The surface that the binder covers is a patch of helices, with some neighbouring loops, on an HMG box domain-containing protein from the fungus Diversispora epigaea. The binder is a nanobody, a single antibody domain that reaches its target mainly through three loops, CDR1, CDR2 and CDR3. Both chains are numbered sequentially as shown.

Target sequence: MSTKKKVETIIVKFSPKIGIQVPVPTLDYIRQNNLDSMSNRSDTFFYNAAYMLFFNTLQKSVRTNSKIQDNNLALASVIAWRKASNEYRLEFARLAREVGIDN
Starting nanobody sequence: EVQLVESGGGLVQPGGSLRLSCTASGMISSVLASGWYRQAPGNQRELAATINMFGFKIYADSVKGRFTISRDKNTVYLQMNSLKPEDTAVYYCHLFIEVSDDTFENYWGQGTQVTVSS

On the target, helix residues Ala74, Leu75, Val78 and Ile79 offer small and greasy contacts, Tyr51, Phe55 and Trp81 add aromatic ones, and Arg82 and Lys83 bring positive charge. Loop residues Asn40, Ser42 and Asn48 lie at the edge. All structures are modelled, and whether a change helps or hurts binding is a computed prediction that no experiment has tested.

The starting design is the first incumbent. Two neighbours in CDR2 change together: Gly55Tyr and Phe56Arg. What does the model make of a large aromatic beside a positive charge?

Result: the modelled interface is essentially unchanged, so the incumbent stays. Phe56 touches the target's Asn40, Tyr51, Met52 and Phe55, while Arg56 keeps only Phe55. Residue 55 merely moves from grazing Ser42 to grazing Asp43. The contacts alone do not explain why so much lost packing costs so little.

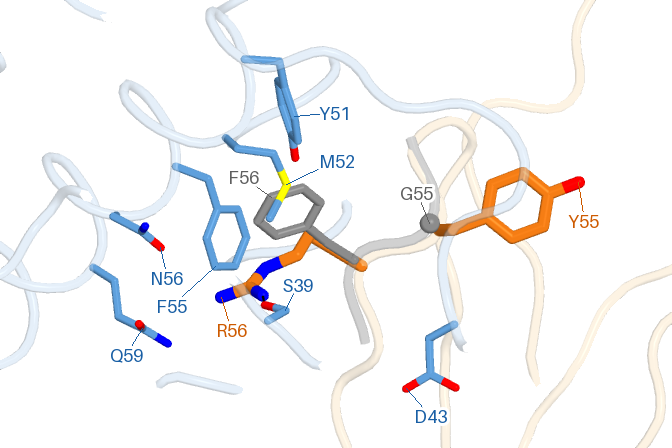
Close-up of Gly55Tyr and Phe56Arg, with the old side chains gray, the new ones orange and target residues including Tyr51, Met52 and Phe55 blue. Only one of the repeated predictions is pictured each time, with dashes for its possible hydrogen bonds; a bond that most other predictions lack is treated as absent in the text.

Glu98 sits in CDR3. What happens if its charge is reversed, with Glu98Arg?

Result: the modelled interface deteriorates, and Glu98 is kept. Glu98 forms a salt bridge with the target's Arg82; Arg98 cannot be placed reliably. The likely reason is charge: two arginines repel each other where a glutamate and an arginine attract.

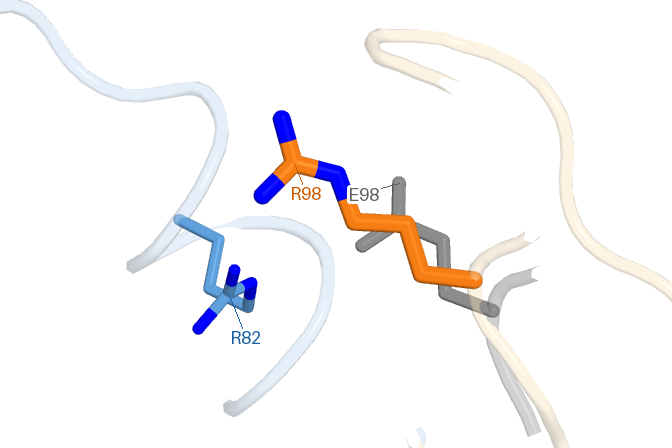
Close-up of Glu98Arg, with the target's Arg82.

Return to position 56 in CDR2, where the incumbent has phenylalanine. How does a smaller, non-aromatic side chain fare in Phe56Ile?

Result: the modelled interface improves, and Ile56 is carried forward in the new incumbent. It keeps all four of Phe56's target neighbours and adds Ala74. Perhaps the smaller greasy group simply fits better here. The gain comes even though binder Asp102 loses its salt bridge with the target's Lys83.

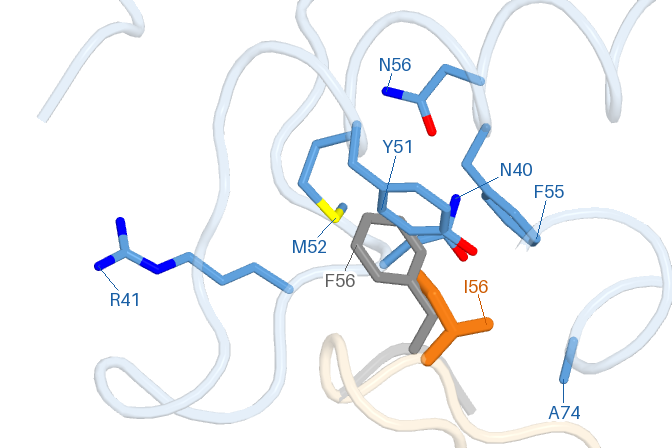
Close-up of Phe56Ile, with target residues including Asn40, Tyr51, Met52, Phe55 and Ala74.

The next variant pairs Ser30Gly in CDR1 with Asn52Asp in CDR2. Can an acid stand in for the amide at position 52?

Result: the pair is computed to be strongly unfavorable, and neither substitution is kept. Asn52 hydrogen-bonds to the target's Tyr51 and to the backbone of Ala74; Asp52 keeps the first bond and loses the second. Ser30 only grazes Arg82, and Gly30 has no steady contact. Losing the amide probably matters, but this pair cannot prove it.

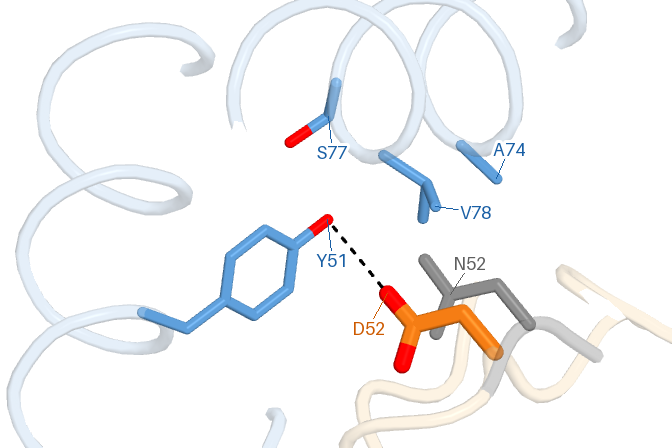
Close-up of Asn52Asp, with the target's Tyr51, Ala74, Ser77 and Val78.

Phe54 lies in the middle of CDR2. What if it becomes long and charged, as Phe54Arg?

Result: the modelled interface deteriorates sharply, so Phe54 remains. It rests against the target's Asn48, Tyr51, Val78 and Trp81, and the model finds no dependable position for Arg54. A positive charge is probably a poor replacement for an aromatic ring among such largely hydrophobic neighbours.

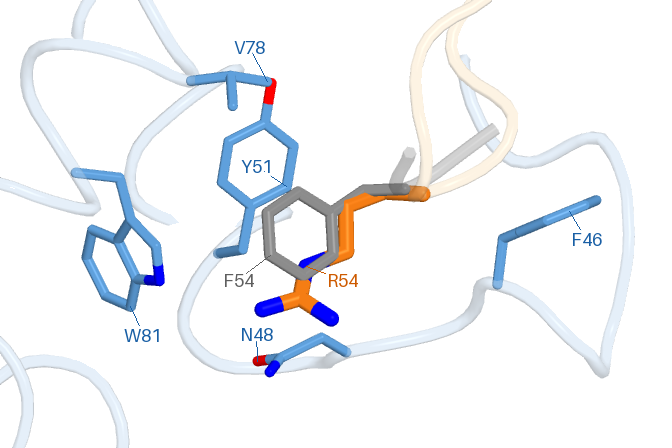
Close-up of Phe54Arg, the variant laid onto the earlier design's pose, with target residues including Asn48, Tyr51, Val78 and Trp81.

Now two adjacent CDR2 residues trade bulk: Met53Trp grows while Phe54Ile shrinks. Does the exchange balance?

Result: this variant is computed to be far less favorable than the incumbent, which stands. Met53 touches Val78, and Phe54 has the four neighbours just described; neither replacement settles into a trustworthy position. Both sizes change at once, so the blame cannot be divided.

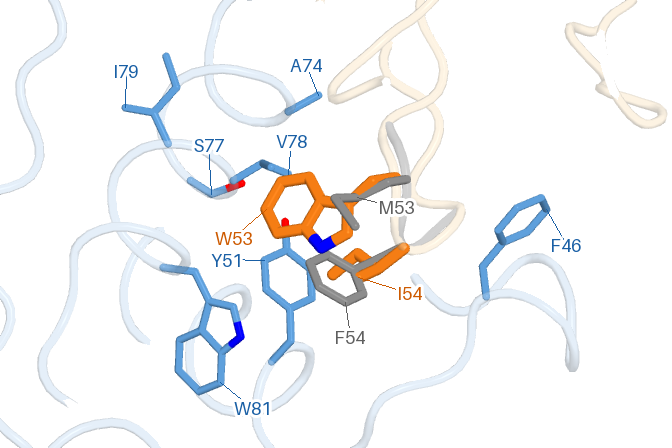
Close-up of Met53Trp and Phe54Ile, the variant laid onto the earlier design's pose, with target residues including Tyr51, Val78 and Trp81.

Further along CDR2, Ile56Ala trims a side chain and Lys57Pro stiffens the backbone beside it. Is the smaller, more rigid loop an advantage?

Result: the modelled interface deteriorates, and both original residues stay. Ile56 reaches Asn40, Tyr51, Met52, Phe55 and Ala74 on the target, whereas Ala56 reaches only Phe55. Pro57 gains some grazing contacts, and the whole pose shifts. Alanine's small size plausibly explains the lost packing, though proline's share is unknown.

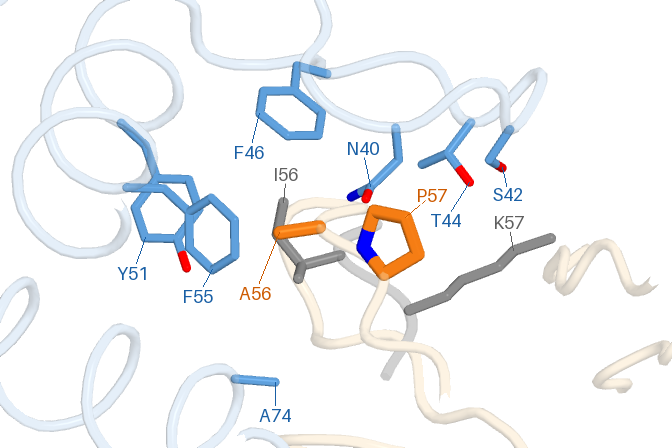
Close-up of Ile56Ala and Lys57Pro, with target residues including Asn40, Tyr51, Phe55 and Ala74.

Suppose proline is placed at position 56 itself, Ile56Pro, together with Met53Ile. Are two hydrophobic replacements enough to hold CDR2 in place?

Result: no; the variant is computed to be unfavorable against the incumbent, which is retained. Pro56 keeps Tyr51, Met52 and Phe55 but loses the target's Asn40 and Ala74. Ile53 makes only marginal contacts, including one with Val78, where Met53 packs more firmly. Both positions lose some contact, and their effects are not separated.

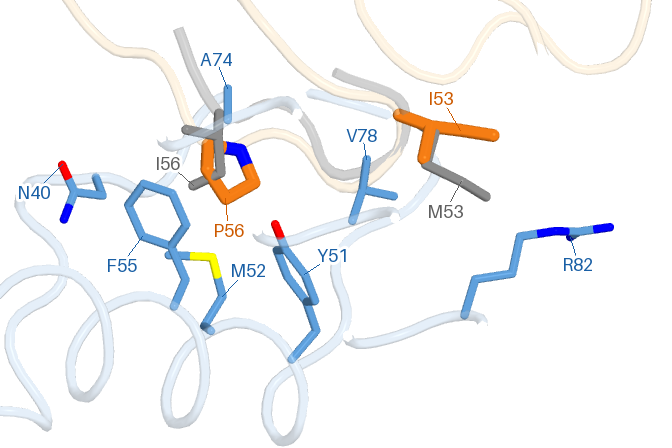
Close-up of Met53Ile and Ile56Pro, with target residues including Asn40, Tyr51, Met52, Ala74 and Val78.

Ile56Phe puts the starting residue back in CDR2, while Leu32Ile reshapes CDR1. How does this combination compare?

Result: the modelled interface deteriorates greatly, and Leu32 and Ile56 stay. Phe56 touches Thr44, Met52 and Phe55 but no longer Asn40, Tyr51 or Ala74. Ile32 exchanges the target's Arg82 for Leu75 and keeps Val78. A regained salt bridge between binder Asp102 and target Lys83 does not rescue the variant. The result agrees with the earlier preference for Ile56, but Leu32Ile may contribute.

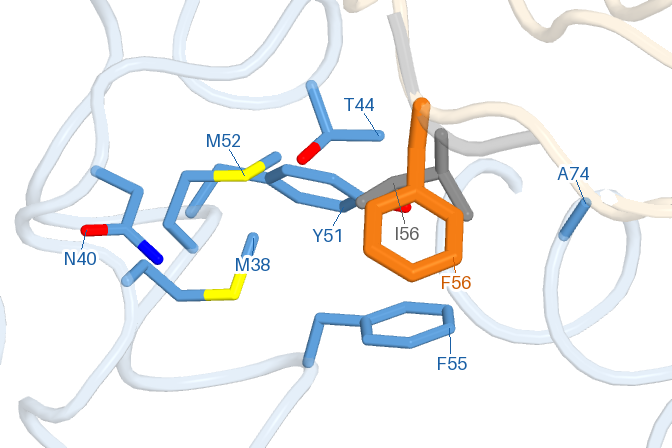
Close-up of Ile56Phe, with target residues including Asn40, Thr44, Tyr51, Met52 and Phe55.

In CDR2, Asn52Phe replaces a polar side chain with an aromatic one, and Gly55Ser adds a small polar one. Can greasy contact make up for lost polarity?

Result: the variant is computed to be highly unfavorable, so the incumbent is unchanged. Phe52 packs against Asn71, Ala74, Leu75 and Val78, but both of Asn52's hydrogen bonds are gone. So is the one that Gly55's backbone makes to the target's Ser42. The pose shifts too. Phenylalanine's side chain cannot hydrogen-bond as asparagine's does, a likely part of the loss.

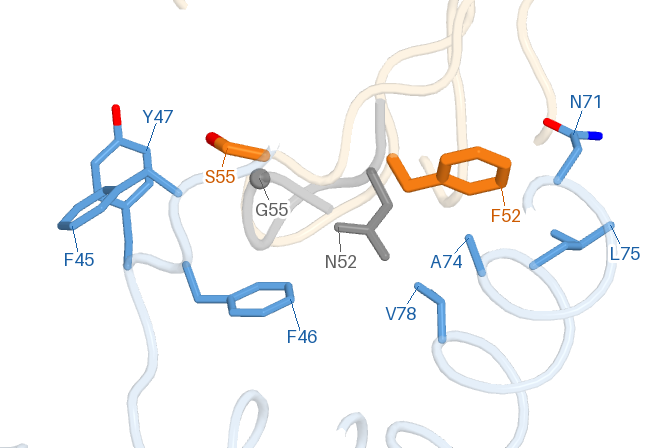
Close-up of Asn52Phe and Gly55Ser, with target residues including Asn71, Ala74, Leu75 and Val78.

What does position 52 show on its own, when Asn52Ser keeps a polar group but shortens it?

Result: the modelled interface again deteriorates sharply, and Asn52 stays. Ser52 has no reliable placement, so its contacts cannot be compared with asparagine's bonds to Tyr51 and the Ala74 backbone. Serine may be too short to replace them. Here the loss belongs to position 52 alone.

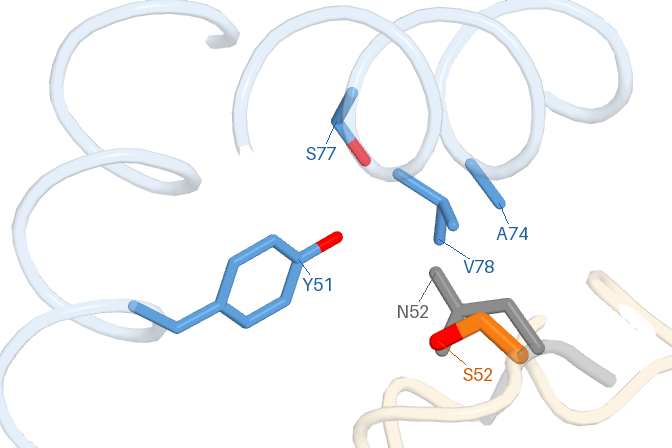
Close-up of Asn52Ser, with the target's Tyr51, Ala74, Ser77 and Val78.

Attention moves to CDR1 and CDR3 with Ala33Gln and Phe104Tyr. What do a longer polar side chain and an added hydroxyl do?

Result: the modelled interface improves, and both substitutions are carried forward. Ala33 only grazes the target's Leu75, while the longer Gln33 packs against it. Tyr104 keeps Ile79 but gives up Phe104's contact with Lys83, which now pairs with binder Asp102 in a salt bridge. Credit stays with the pair.

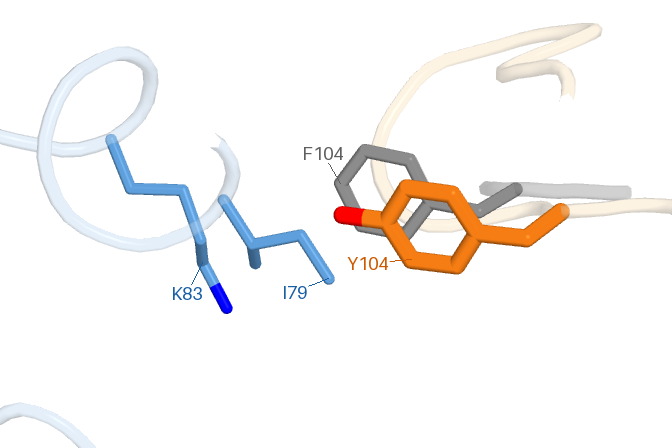
Close-up of Phe104Tyr, with the target's Ile79 and Lys83.

The same two loops change again, through Leu32Met in CDR1 and Phe96His in CDR3. Does a flexible side chain plus a smaller, more polar ring help?

Result: the pair is computed to be favorable, and both join the incumbent. Leu32 touches Val78 and Arg82; Met32 adds Leu75 and Ile79. His96 keeps Leu75 but loses Ile79. Meanwhile Gln33 gains hydrogen bonds to the backbones of the target's Asn71 and Leu75. Methionine's length may help it reach more neighbours, but neither substitution is tested alone.

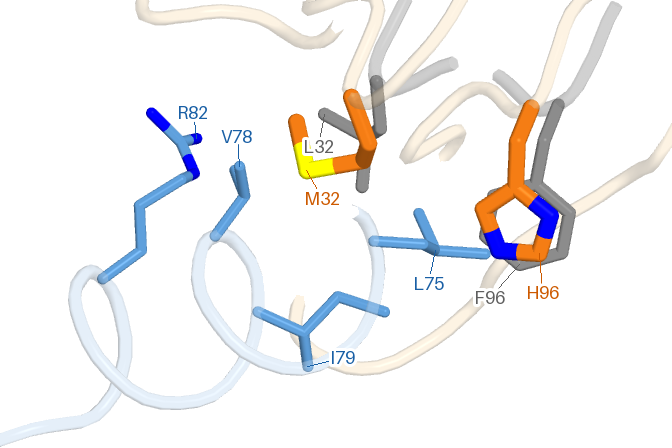
Close-up of Leu32Met and Phe96His, with the target's Leu75, Val78, Ile79 and Arg82.

Two aromatic residues now become aliphatic: Phe54Leu in CDR2 and Tyr104Leu in CDR3. Is greasiness enough without the rings?

Result: the modelled interface deteriorates severely, and both rings stay. Leu54 keeps Tyr51 and Val78 but loses the target's Asn48 and Trp81. Leu104 still touches Ile79. The visible loss is at position 54, where leucine is smaller than phenylalanine, yet the paired design leaves the cause open.

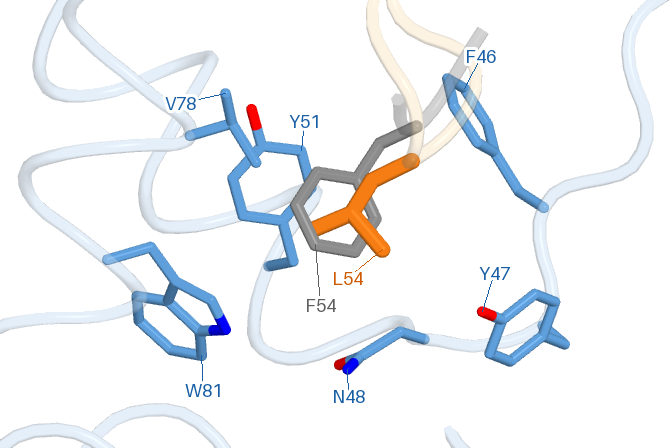
Close-up of Phe54Leu, with target residues including Asn48, Tyr51, Val78 and Trp81.

Histidine can also hydrogen-bond. Can Asn52His, alone in CDR2, take over asparagine's role?

Result: it is computed to be very unfavorable, and Asn52 remains. His52 bonds to the target's Asn71 instead of Tyr51 and the Ala74 backbone, while Phe54 loses Asn48. Other new bonds to Asn71, from Gln33 and Thr50, do not compensate. Having a polar group is apparently not enough; the larger ring ends up with different partners.

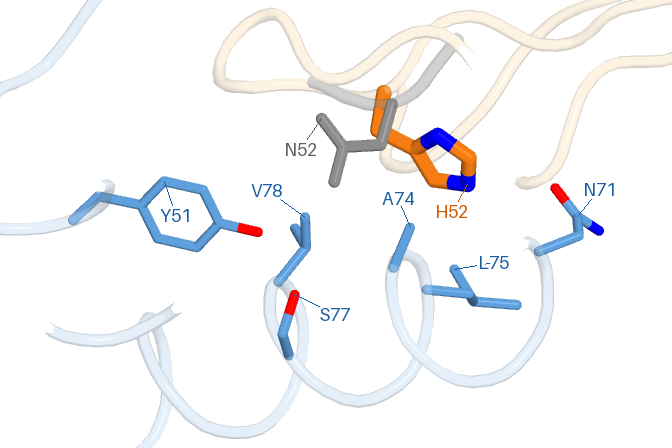
Close-up of Asn52His, with target residues including Tyr51, Asn71, Ala74 and Leu75.

Next, CDR2 receives two acids side by side, Met53Glu and Phe54Asp. Does the target's nearby Arg82 welcome them?

Result: the modelled interface deteriorates drastically, and the incumbent holds. Met53 contacts Val78 and Arg82, and Phe54 contacts Asn48, Tyr51, Val78 and Trp81; neither acid is placed with confidence. Charge probably suits the hydrophobic part of this site badly, but the two effects are not separated.

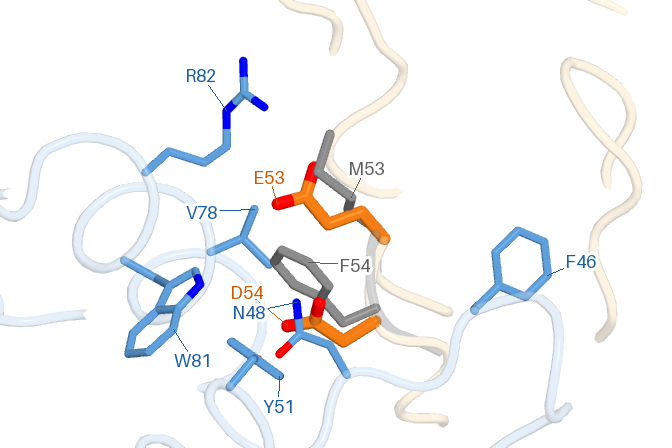
Close-up of Met53Glu and Phe54Asp, the variant laid onto the earlier design's pose, with target residues including Tyr51, Val78, Trp81 and Arg82.

Finally, Ile58Leu in CDR2 exchanges one aliphatic side chain for another of equal size. Does the branching matter?

Result: the modelled interface deteriorates, and Ile58 stays. Ile58 touches the target's Asp70 and Asn71; Leu58 trades Asp70 for Ala74. Elsewhere, Gln33 loses its bond to the Asn71 backbone and Met32 loses Ile79. With size and greasiness matched, side-chain shape is the likely difference.

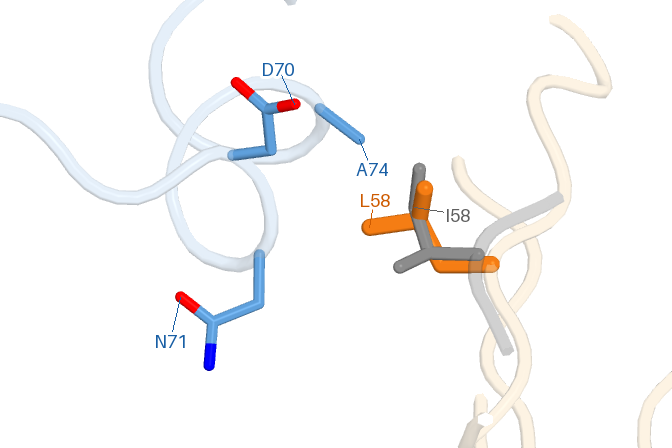
Close-up of Ile58Leu, with the target's Asp70, Asn71 and Ala74.

The overall best is therefore the variant that added Leu32Met and Phe96His, which also carries Phe56Ile, Ala33Gln and Phe104Tyr. Its modelled interface is far better than the starting design's.

Final nanobody sequence: EVQLVESGGGLVQPGGSLRLSCTASGMISSVMQSGWYRQAPGNQRELAATINMFGIKIYADSVKGRFTISRDKNTVYLQMNSLKPEDTAVYYCHLHIEVSDDTYENYWGQGTQVTVSS

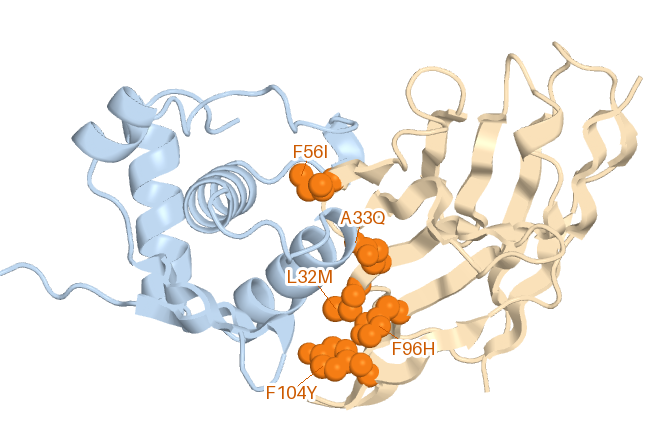
The whole final complex, with the target pale blue, the binder pale orange and the side chains that differ from the start shown as orange spheres.

What does this target want from a binder? The predictions favor a CDR2 built around Asn52 and Phe54. Position 52 needs asparagine's paired bonds to Tyr51 and the Ala74 backbone: serine and histidine each fail alone, and aspartate and phenylalanine fail in pairs. Position 54 favors a large aromatic against Tyr51, Val78 and Trp81; arginine fails alone, and isoleucine, leucine and aspartate fail in company. Position 56 prefers isoleucine to phenylalanine, with alanine and proline faring worse in pairs. Isoleucine also suits position 58 better than leucine.

At position 98, a negative charge should face Arg82, and a positive one is best avoided. Met53 is best left alone, although its replacements were never tested singly. Around Leu75, Val78 and Ile79, the predictions favor Met32 with His96 and Gln33 with Tyr104, as pairs whose members remain unranked. The Asp102 salt bridge with Lys83 is a poor guide, since it appears in both better and worse variants. In short, keep the specific polar bonds, fill the hydrophobic patch with well-fitted side chains, and place charge only where the target offers its opposite.